# Designing an antibody against a Rhizobiaceae DUF6894 protein

A glutamate on a helix, with hydrophobic side chains beside it and other acids nearby, is the landmark of this binding site. It belongs to the target, a DUF6894 domain-containing protein from Rhizobiaceae, and the binder is an antibody Fv. Nothing here is measured in a laboratory: every structure and every change in binding is a model's prediction.

Target sequence: MPHFYFNLVDHEGFSGGEEAYAFPDVATALVEAEIVLAEMALDGLPQGPLGRLEVEVLDEARVCVGKVSLELRRQIFP

Starting antibody: VH: EVQLVESGGGVVQPGGSLRLSCVASGFNFSLARMNWVRQAPGKGLEWVAFVGLREYYKYYAESVRGRFTISRDDSKNTVFLQMDSLRPEDTAIYYCAKESEYIVLGLLRHVLEHWGQGTLVTVSS VL: QSALTQPASVSGSPGQSITISCTGTSSNNIGSGDVSWYRQHPGEAPKAIIFDDSKRPSGISNRFSGSKFGNTASLTISGLQAEDEADYYCAANVGGKRWLFGGGTKVTVL

Modelled complex:
Amino acid sequence: MPHFYFNLVDHEGFSGGEEAYAFPDVATALVEAEIVLAEMALDGLPQGPLGRLEVEVLDEARVCVGKVSLELRRQIFP
Amino acid sequence: EVQLVESGGGVVQPGGSLRLSCVASGFNFSLARMNWVRQAPGKGLEWVAFVGLREYYKYYAESVRGRFTISRDDSKNTVFLQMDSLRPEDTAIYYCAKESEYIVLGLLRHVLEHWGQGTLVTVSS
Amino acid sequence: QSALTQPASVSGSPGQSITISCTGTSSNNIGSGDVSWYRQHPGEAPKAIIFDDSKRPSGISNRFSGSKFGNTASLTISGLQAEDEADYYCAANVGGKRWLFGGGTKVTVL
């Protein structure tokens, strides 16, 4: 079963990437990354004009094989 | 009644390893976020590690990053702390703590509401 | 050093009020976060007494009150009693997932 690393990026910087986790494929790892992204958003929405929350999924060779991200866009209409 | 019971502490030489366990009961463990907090003899509290609702959402104090690993097994209602490359400054009582979350004016607020009684780790030559 | 600054000790007489301060640093500003307070009697685990700057968990006496102004949080114990003699720690939750503790304040009841 392949192993994946998760890098978490929020307004406070980088975290994760030290431990590998087994999943059947990249698609399954990305679903888990999306669930983690949702929990990160509950802890704080992205701030500022370039703010985003991001989870990077890397393979055993540390190559990025997928990303999920969340941005907050606010638009006020006249 | 919420209960948290730590175990696995002991005496180990520098460079050694220990694995702490914290068995939880009295609440839905899968909905709880868990932390380890330590206290060196005669010293204050120091946060060590956090694990969210998913095991992959975890953070460490810089003093332990790369040496300690927090994990959870929801089927056993247990949070673990694997401690590798132990140093004398890691000597402390290690507490397992459960977060409680409250929504206040639309914001999620956190408190370490429940604590175990701790397990002692001594790292000495 | 601790991430948050507390006085090392505070003392008072029975029936009086005391206040413990907790100040963030320039790198660990607490003004936008939430602060919680923990009491620890000798030989016991810490117990949460205040969360979200000023709210009490269930079962905590209203003699304990908390506030925050700017980068300084305060815990006030009114009607001081002998059992209030303990160590008190402030803590801030950072980004939902990290915790910063103060160095602790020993409260003595004279």

Antibody residues are marked HC (heavy chain) or LC (light chain), and unmarked residues belong to the target. Numbering runs sequentially along each chain.

The landmark is Glu39. At the start, HC Arg33 forms salt bridges with it and Asp43, while CDR-H2 covers a hydrophobic patch that includes Phe6, Leu8 and Val36. CDR-L3 reaches the loop carrying Asp10 and Glu12. Each round mutates the current lead, initially this antibody, and is compared with it.

## Round 1

What happens when HC G52L adds a branched side chain to CDR-H2?

Result: Predicted affinity decreases sharply, and the starting antibody remains the current lead. HC Gly52 only grazes Glu39, and with leucine the model cannot place the antibody reliably. There is probably little room here for a side chain.

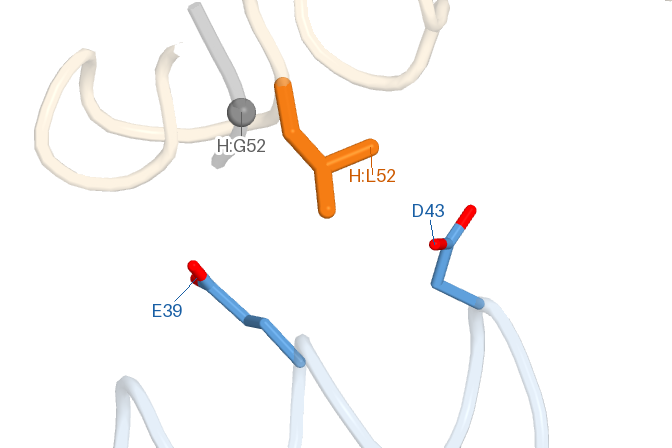
HC G52L beside target Glu39 and Asp43, with the old side chain gray, the new one orange and target residues blue. Here and below, any dashes link polar atoms that lie close in one sampled model; a bond that most other predictions lack is treated as absent in the text.

## Round 2

How does HC Y56F, which removes a hydroxyl from CDR-H2, affect binding?

Result: Predicted affinity increases, making this the current lead. The tyrosine lies against Phe6, Tyr21, Phe23, Glu32 and Val36. Phenylalanine keeps most of these neighbours, exchanging Phe23 for Leu8. This largely hydrophobic pocket probably suits a ring with no polar tip to bury.

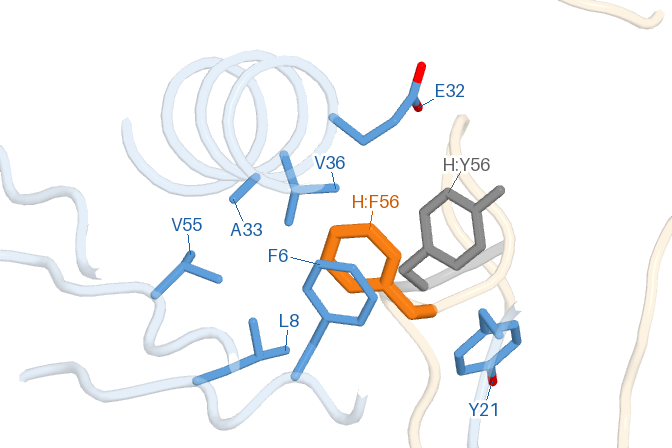
HC Y56F among target residues including Phe6, Leu8, Tyr21 and Val36.

## Round 3

What follows when HC R33N puts a short, neutral amide in CDR-H1?

Result: Predicted affinity decreases, so the arginine stays. Its salt bridges to Glu39 and Asp43 give way to a hydrogen bond with Asp43. Elsewhere, HC His110 gains contact with Asp43 and LC Arg98 pairs with Asp10, while LC Lys97 loses Glu12. These shifts apparently cannot replace a positive charge between the helix acids.

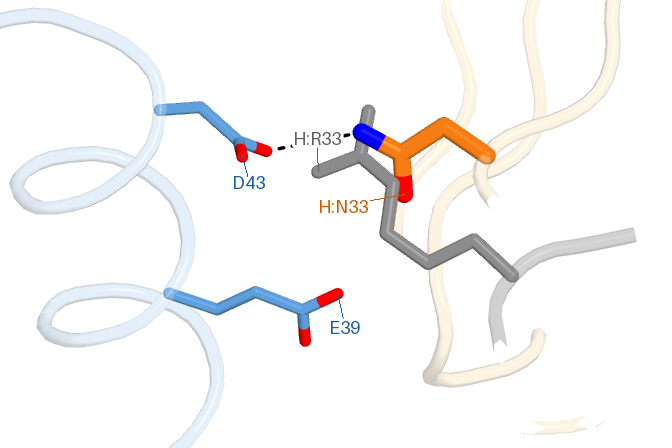
HC R33N with target Glu39 and Asp43.

## Round 4

Does HC L53H, leucine to histidine in CDR-H2, make a difference?

Result: Predicted affinity is essentially unchanged, and leucine is retained. Both residues rest against Glu39 and hydrogen-bond to it through their backbone, which may explain the tolerance. A new backbone hydrogen bond between HC Leu108 and Leu42 brings no clear benefit.

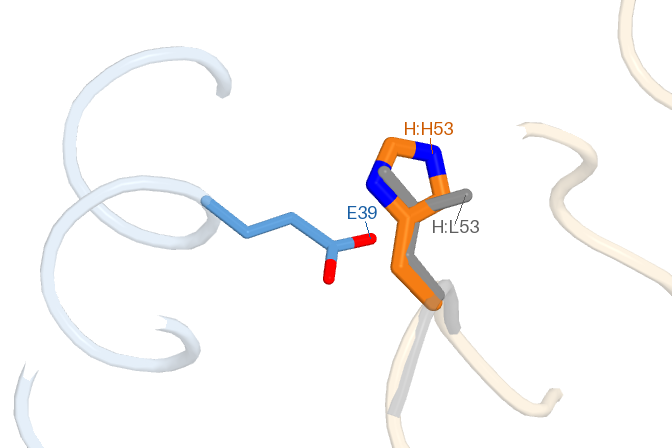
HC L53H next to target Glu39.

## Round 5

How does a polar side chain fare in place of glycine, with HC G52N?

Result: The mutation decreases predicted affinity and is dropped. Asparagine hydrogen-bonds to Glu39, but that glutamate loses its salt bridge with HC Arg33 and its contacts with HC Leu53. As with leucine, crowding is a plausible cause: the new bond comes at the neighbours' expense.

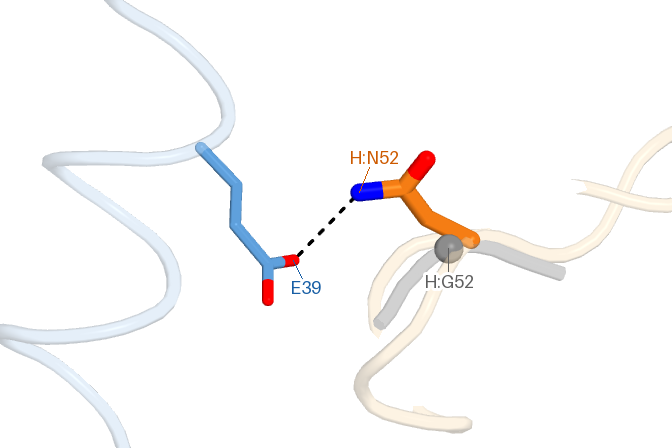
HC G52N next to target Glu39.

## Round 6

What does HC H110K do in CDR-H3?

Result: Predicted affinity increases, and the variant becomes the current lead. Histidine's hydrogen bond to Asp43 turns into a lysine salt bridge. Histidine is mostly uncharged at neutral pH, so lysine is likely a better partner for this acid. Framework residue HC Arg65 also gains a salt bridge with Glu18.

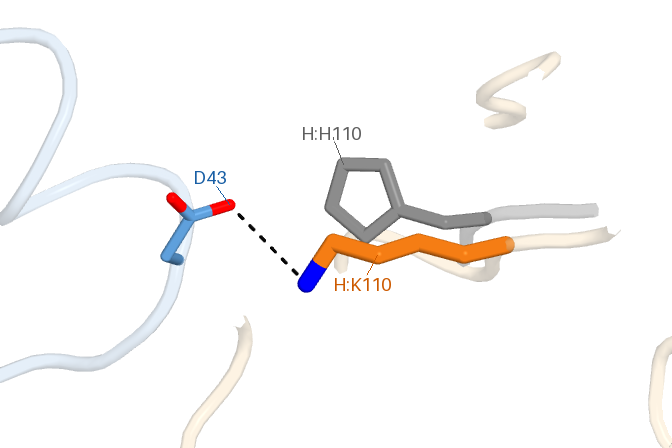
HC H110K with target Asp43.

## Round 7

What is the combined effect of HC Y57R/HC K58S/LC K97R, in CDR-H2 and CDR-L3?

Result: Together they increase predicted affinity, and all three are carried forward. HC Arg57 keeps the tyrosine's contacts with Leu8, Val36, Glu39 and Met40, and replaces its hydrogen bond to Asp43 with salt bridges to Glu39 and Asp43. Arginine's long stem and charged tip seem suited to this mixed surface.

HC Ser58 gives up the lysine's salt bridge to Glu19 and hydrogen bond to Tyr21, although HC Glu55 gains a backbone hydrogen bond to Tyr21. LC Arg97 keeps the Asp10 salt bridge, leans on Glu12 instead of pairing with it, and hydrogen-bonds to the Gly13 backbone. No single mutation can be given the credit.

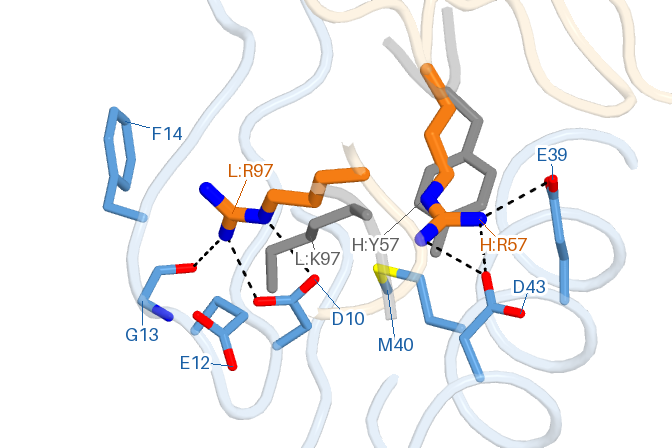
HC Y57R/LC K97R with target residues including Asp10, Glu12, Gly13, Glu39 and Asp43.

## Round 8

How does the interface respond to the larger side chains of HC G52F/HC F56W/LC G96L?

Result: A steep decrease in predicted affinity leaves the current lead in place. Before mutation, the HC and LC glycines sit just within reach of Glu39 and Asp43 respectively, and HC Phe56 occupies the pocket. The variant has no dependable modelled pose. Crowding at HC position 52 would fit earlier rounds, but the three effects cannot be separated.

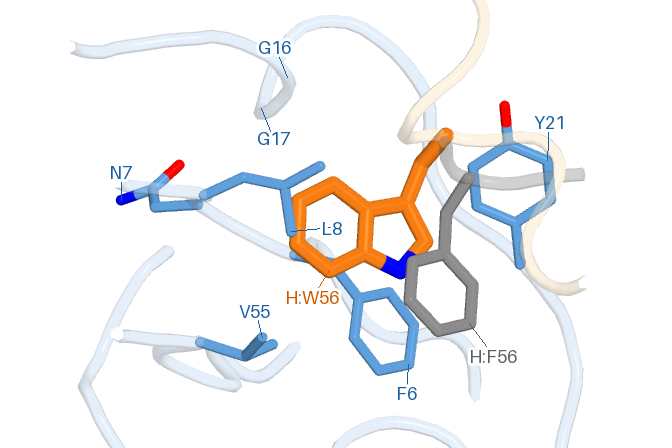
HC F56W laid onto the earlier design's pose, near target Phe6, Leu8 and Tyr21.

## Round 9

What happens when HC F56I replaces the ring with a branched chain?

Result: Predicted affinity decreases, and phenylalanine stays. Isoleucine still touches Phe6, Tyr21 and Val36 but loses Leu8, Glu32 and Ala33, and HC Glu55 no longer rests against Tyr21. The smaller side chain appears to underfill the pocket.

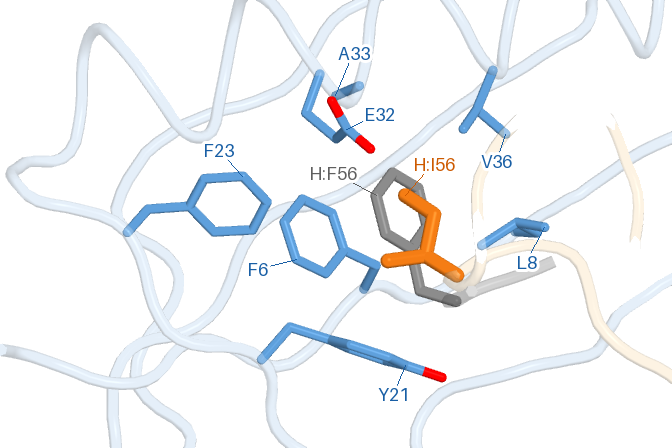
HC F56I among target residues including Phe6, Leu8, Tyr21 and Val36.

## Round 10

Where does the combination HC R54A/HC F56M/LC R97Q lead?

Result: It greatly decreases predicted affinity and is set aside. In the current lead, HC Arg54 pairs with Glu32 and lies along Ile35 and Val36, while LC Arg97 pairs with Asp10. The variant removes both charges and the pocket's ring, and its placement becomes uncertain. Any of these losses could contribute.

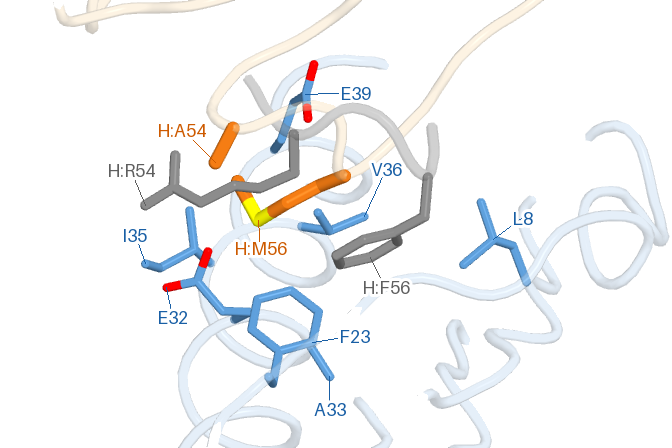
HC R54A/HC F56M laid onto the earlier design's pose, near target Glu32, Ile35 and Val36.

## Round 11

How does leucine compare with phenylalanine, in HC F56L?

Result: Predicted affinity decreases, so the current lead stands. Like isoleucine, leucine reaches only Phe6, Tyr21 and Val36. HC Arg54 also loses its packing against Glu32. Hydrophobicity alone seems insufficient without the ring's size and flat shape.

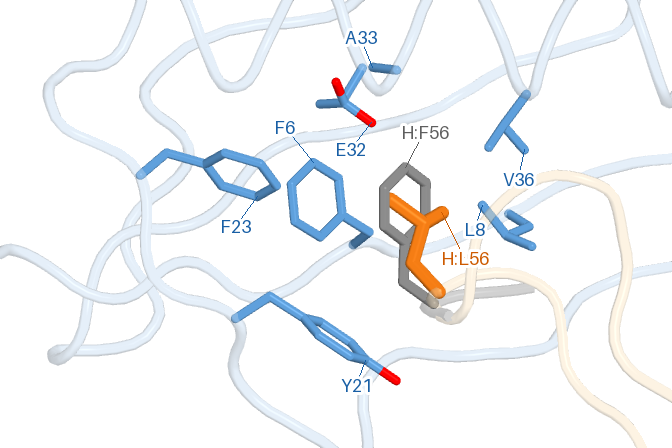
HC F56L among target residues including Phe6, Tyr21, Glu32 and Val36.

## Round 12

What does HC R57Q, arginine to glutamine, do at the helix?

Result: The decrease in predicted affinity is large, and arginine is kept. No trustworthy pose emerges. Glutamine is shorter and neutral, so it cannot form the salt bridges to Glu39 and Asp43, and it probably covers less of Leu8, Val36 and Met40 than arginine or tyrosine does.

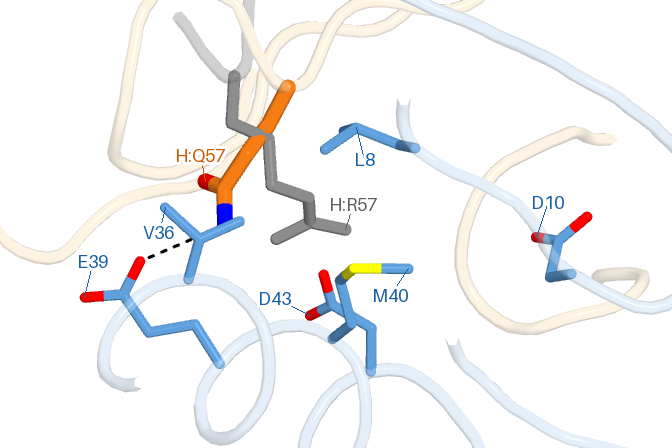
HC R57Q with target residues including Leu8, Glu39, Met40 and Asp43.

## Round 13

How does HC R33W/HC E55R/HC Y59V fare across CDR-H1 and CDR-H2?

Result: Predicted affinity decreases heavily, and none of the three is retained. HC Trp33 hydrogen-bonds to Glu39 and touches Leu42, but the arginine's salt bridges are gone. HC Arg55 only brushes Tyr21, and HC Val59 loses the tyrosine's hydrogen bond and packing with Ser15. The pose shifts, separating LC Arg97 from Asp10, Glu12 and Gly13. The lost charge echoes round 3, though it may be only part of the cause.

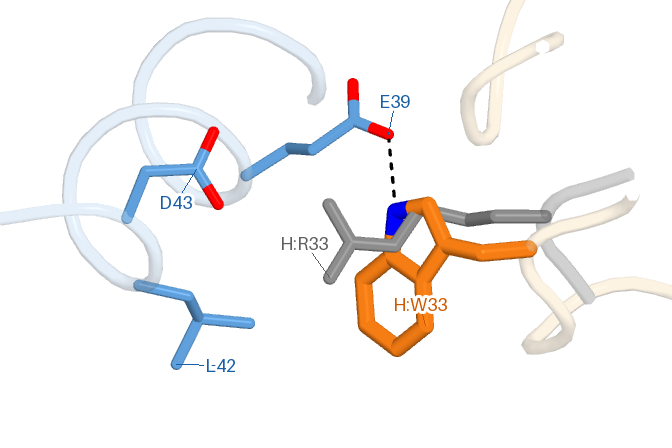
HC R33W with target Glu39, Leu42 and Asp43.

## Round 14

What happens when HC F56E places an acid in the pocket?

Result: Predicted affinity decreases steeply, and the mutation is discarded. The model finds no convincing arrangement for the complex. Replacing the ring would likely bury a negative charge among Phe6, Leu8 and Val36, close to the like-charged Glu32.

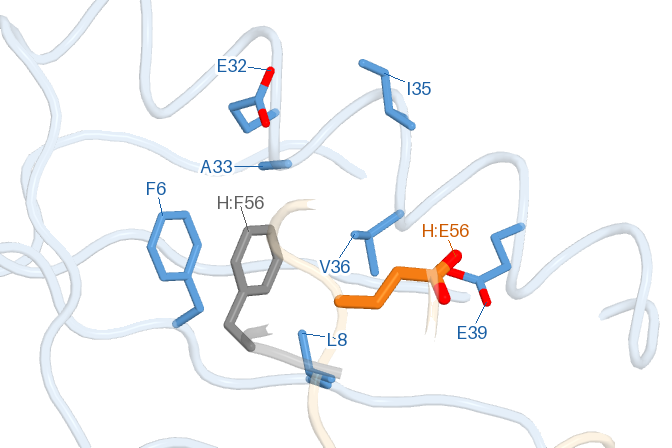
HC F56E laid onto the earlier design's pose, near target Phe6, Leu8, Glu32 and Val36.

## Round 15

What is the effect of adding a hydroxyl in CDR-H2 with HC F50Y?

Result: This decreases predicted affinity, so the current lead is unchanged. Phenylalanine hardly reaches Glu39, whereas tyrosine hydrogen-bonds to it. HC Arg65 loses its salt bridge with Glu18, but the contacts do not clearly explain the outcome.

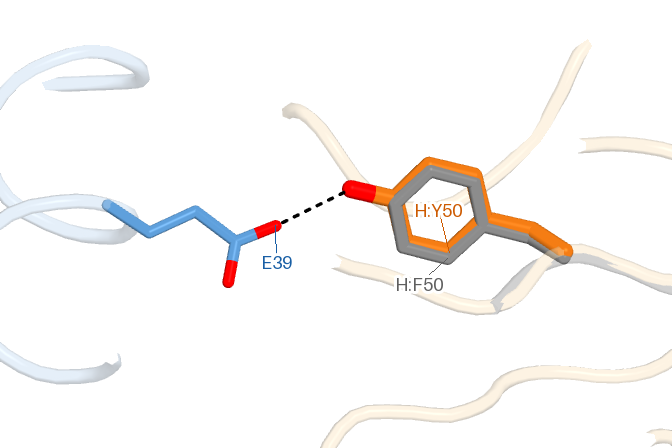
HC F50Y next to target Glu39.

## The final design

The best design is the one from round 7, carrying HC Y56F/HC Y57R/HC K58S/HC H110K/LC K97R. Its predicted affinity is far higher than at the start, and its interface is modelled with confidence.

Final antibody: VH: EVQLVESGGGVVQPGGSLRLSCVASGFNFSLARMNWVRQAPGKGLEWVAFVGLREFRSYYAESVRGRFTISRDDSKNTVFLQMDSLRPEDTAIYYCAKESEYIVLGLLRKVLEHWGQGTLVTVSS VL: QSALTQPASVSGSPGQSITISCTGTSSNNIGSGDVSWYRQHPGEAPKAIIFDDSKRPSGISNRFSGSKFGNTASLTISGLQAEDEADYYCAANVGGRRWLFGGGTKVTVL

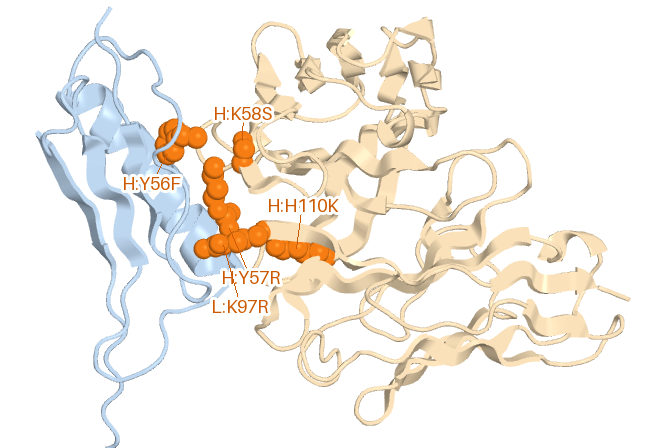
The final complex, with the target pale blue, the antibody pale orange and side chains that differ from the start as orange spheres.

## What this target wants

The predictions favor positive charge around a hydrophobic anchor. HC Arg33 and HC Arg57 engage Glu39 and Asp43, with HC Lys110 also pairing with Asp43. HC Arg54 at Glu32 and LC Arg97 at Asp10 extend the pattern, although neither is tested alone. For the pocket formed by Phe6, Leu8, Tyr21 and Val36, phenylalanine at HC position 56 is preferred to tyrosine, isoleucine, leucine and especially glutamate.

The predictions also favor keeping glycine at HC position 52, while HC position 53 accepts leucine or histidine. They argue against neutral amides at HC positions 33 and 57, and against adding hydrogen bonds to Glu39 from HC positions 50 or 52.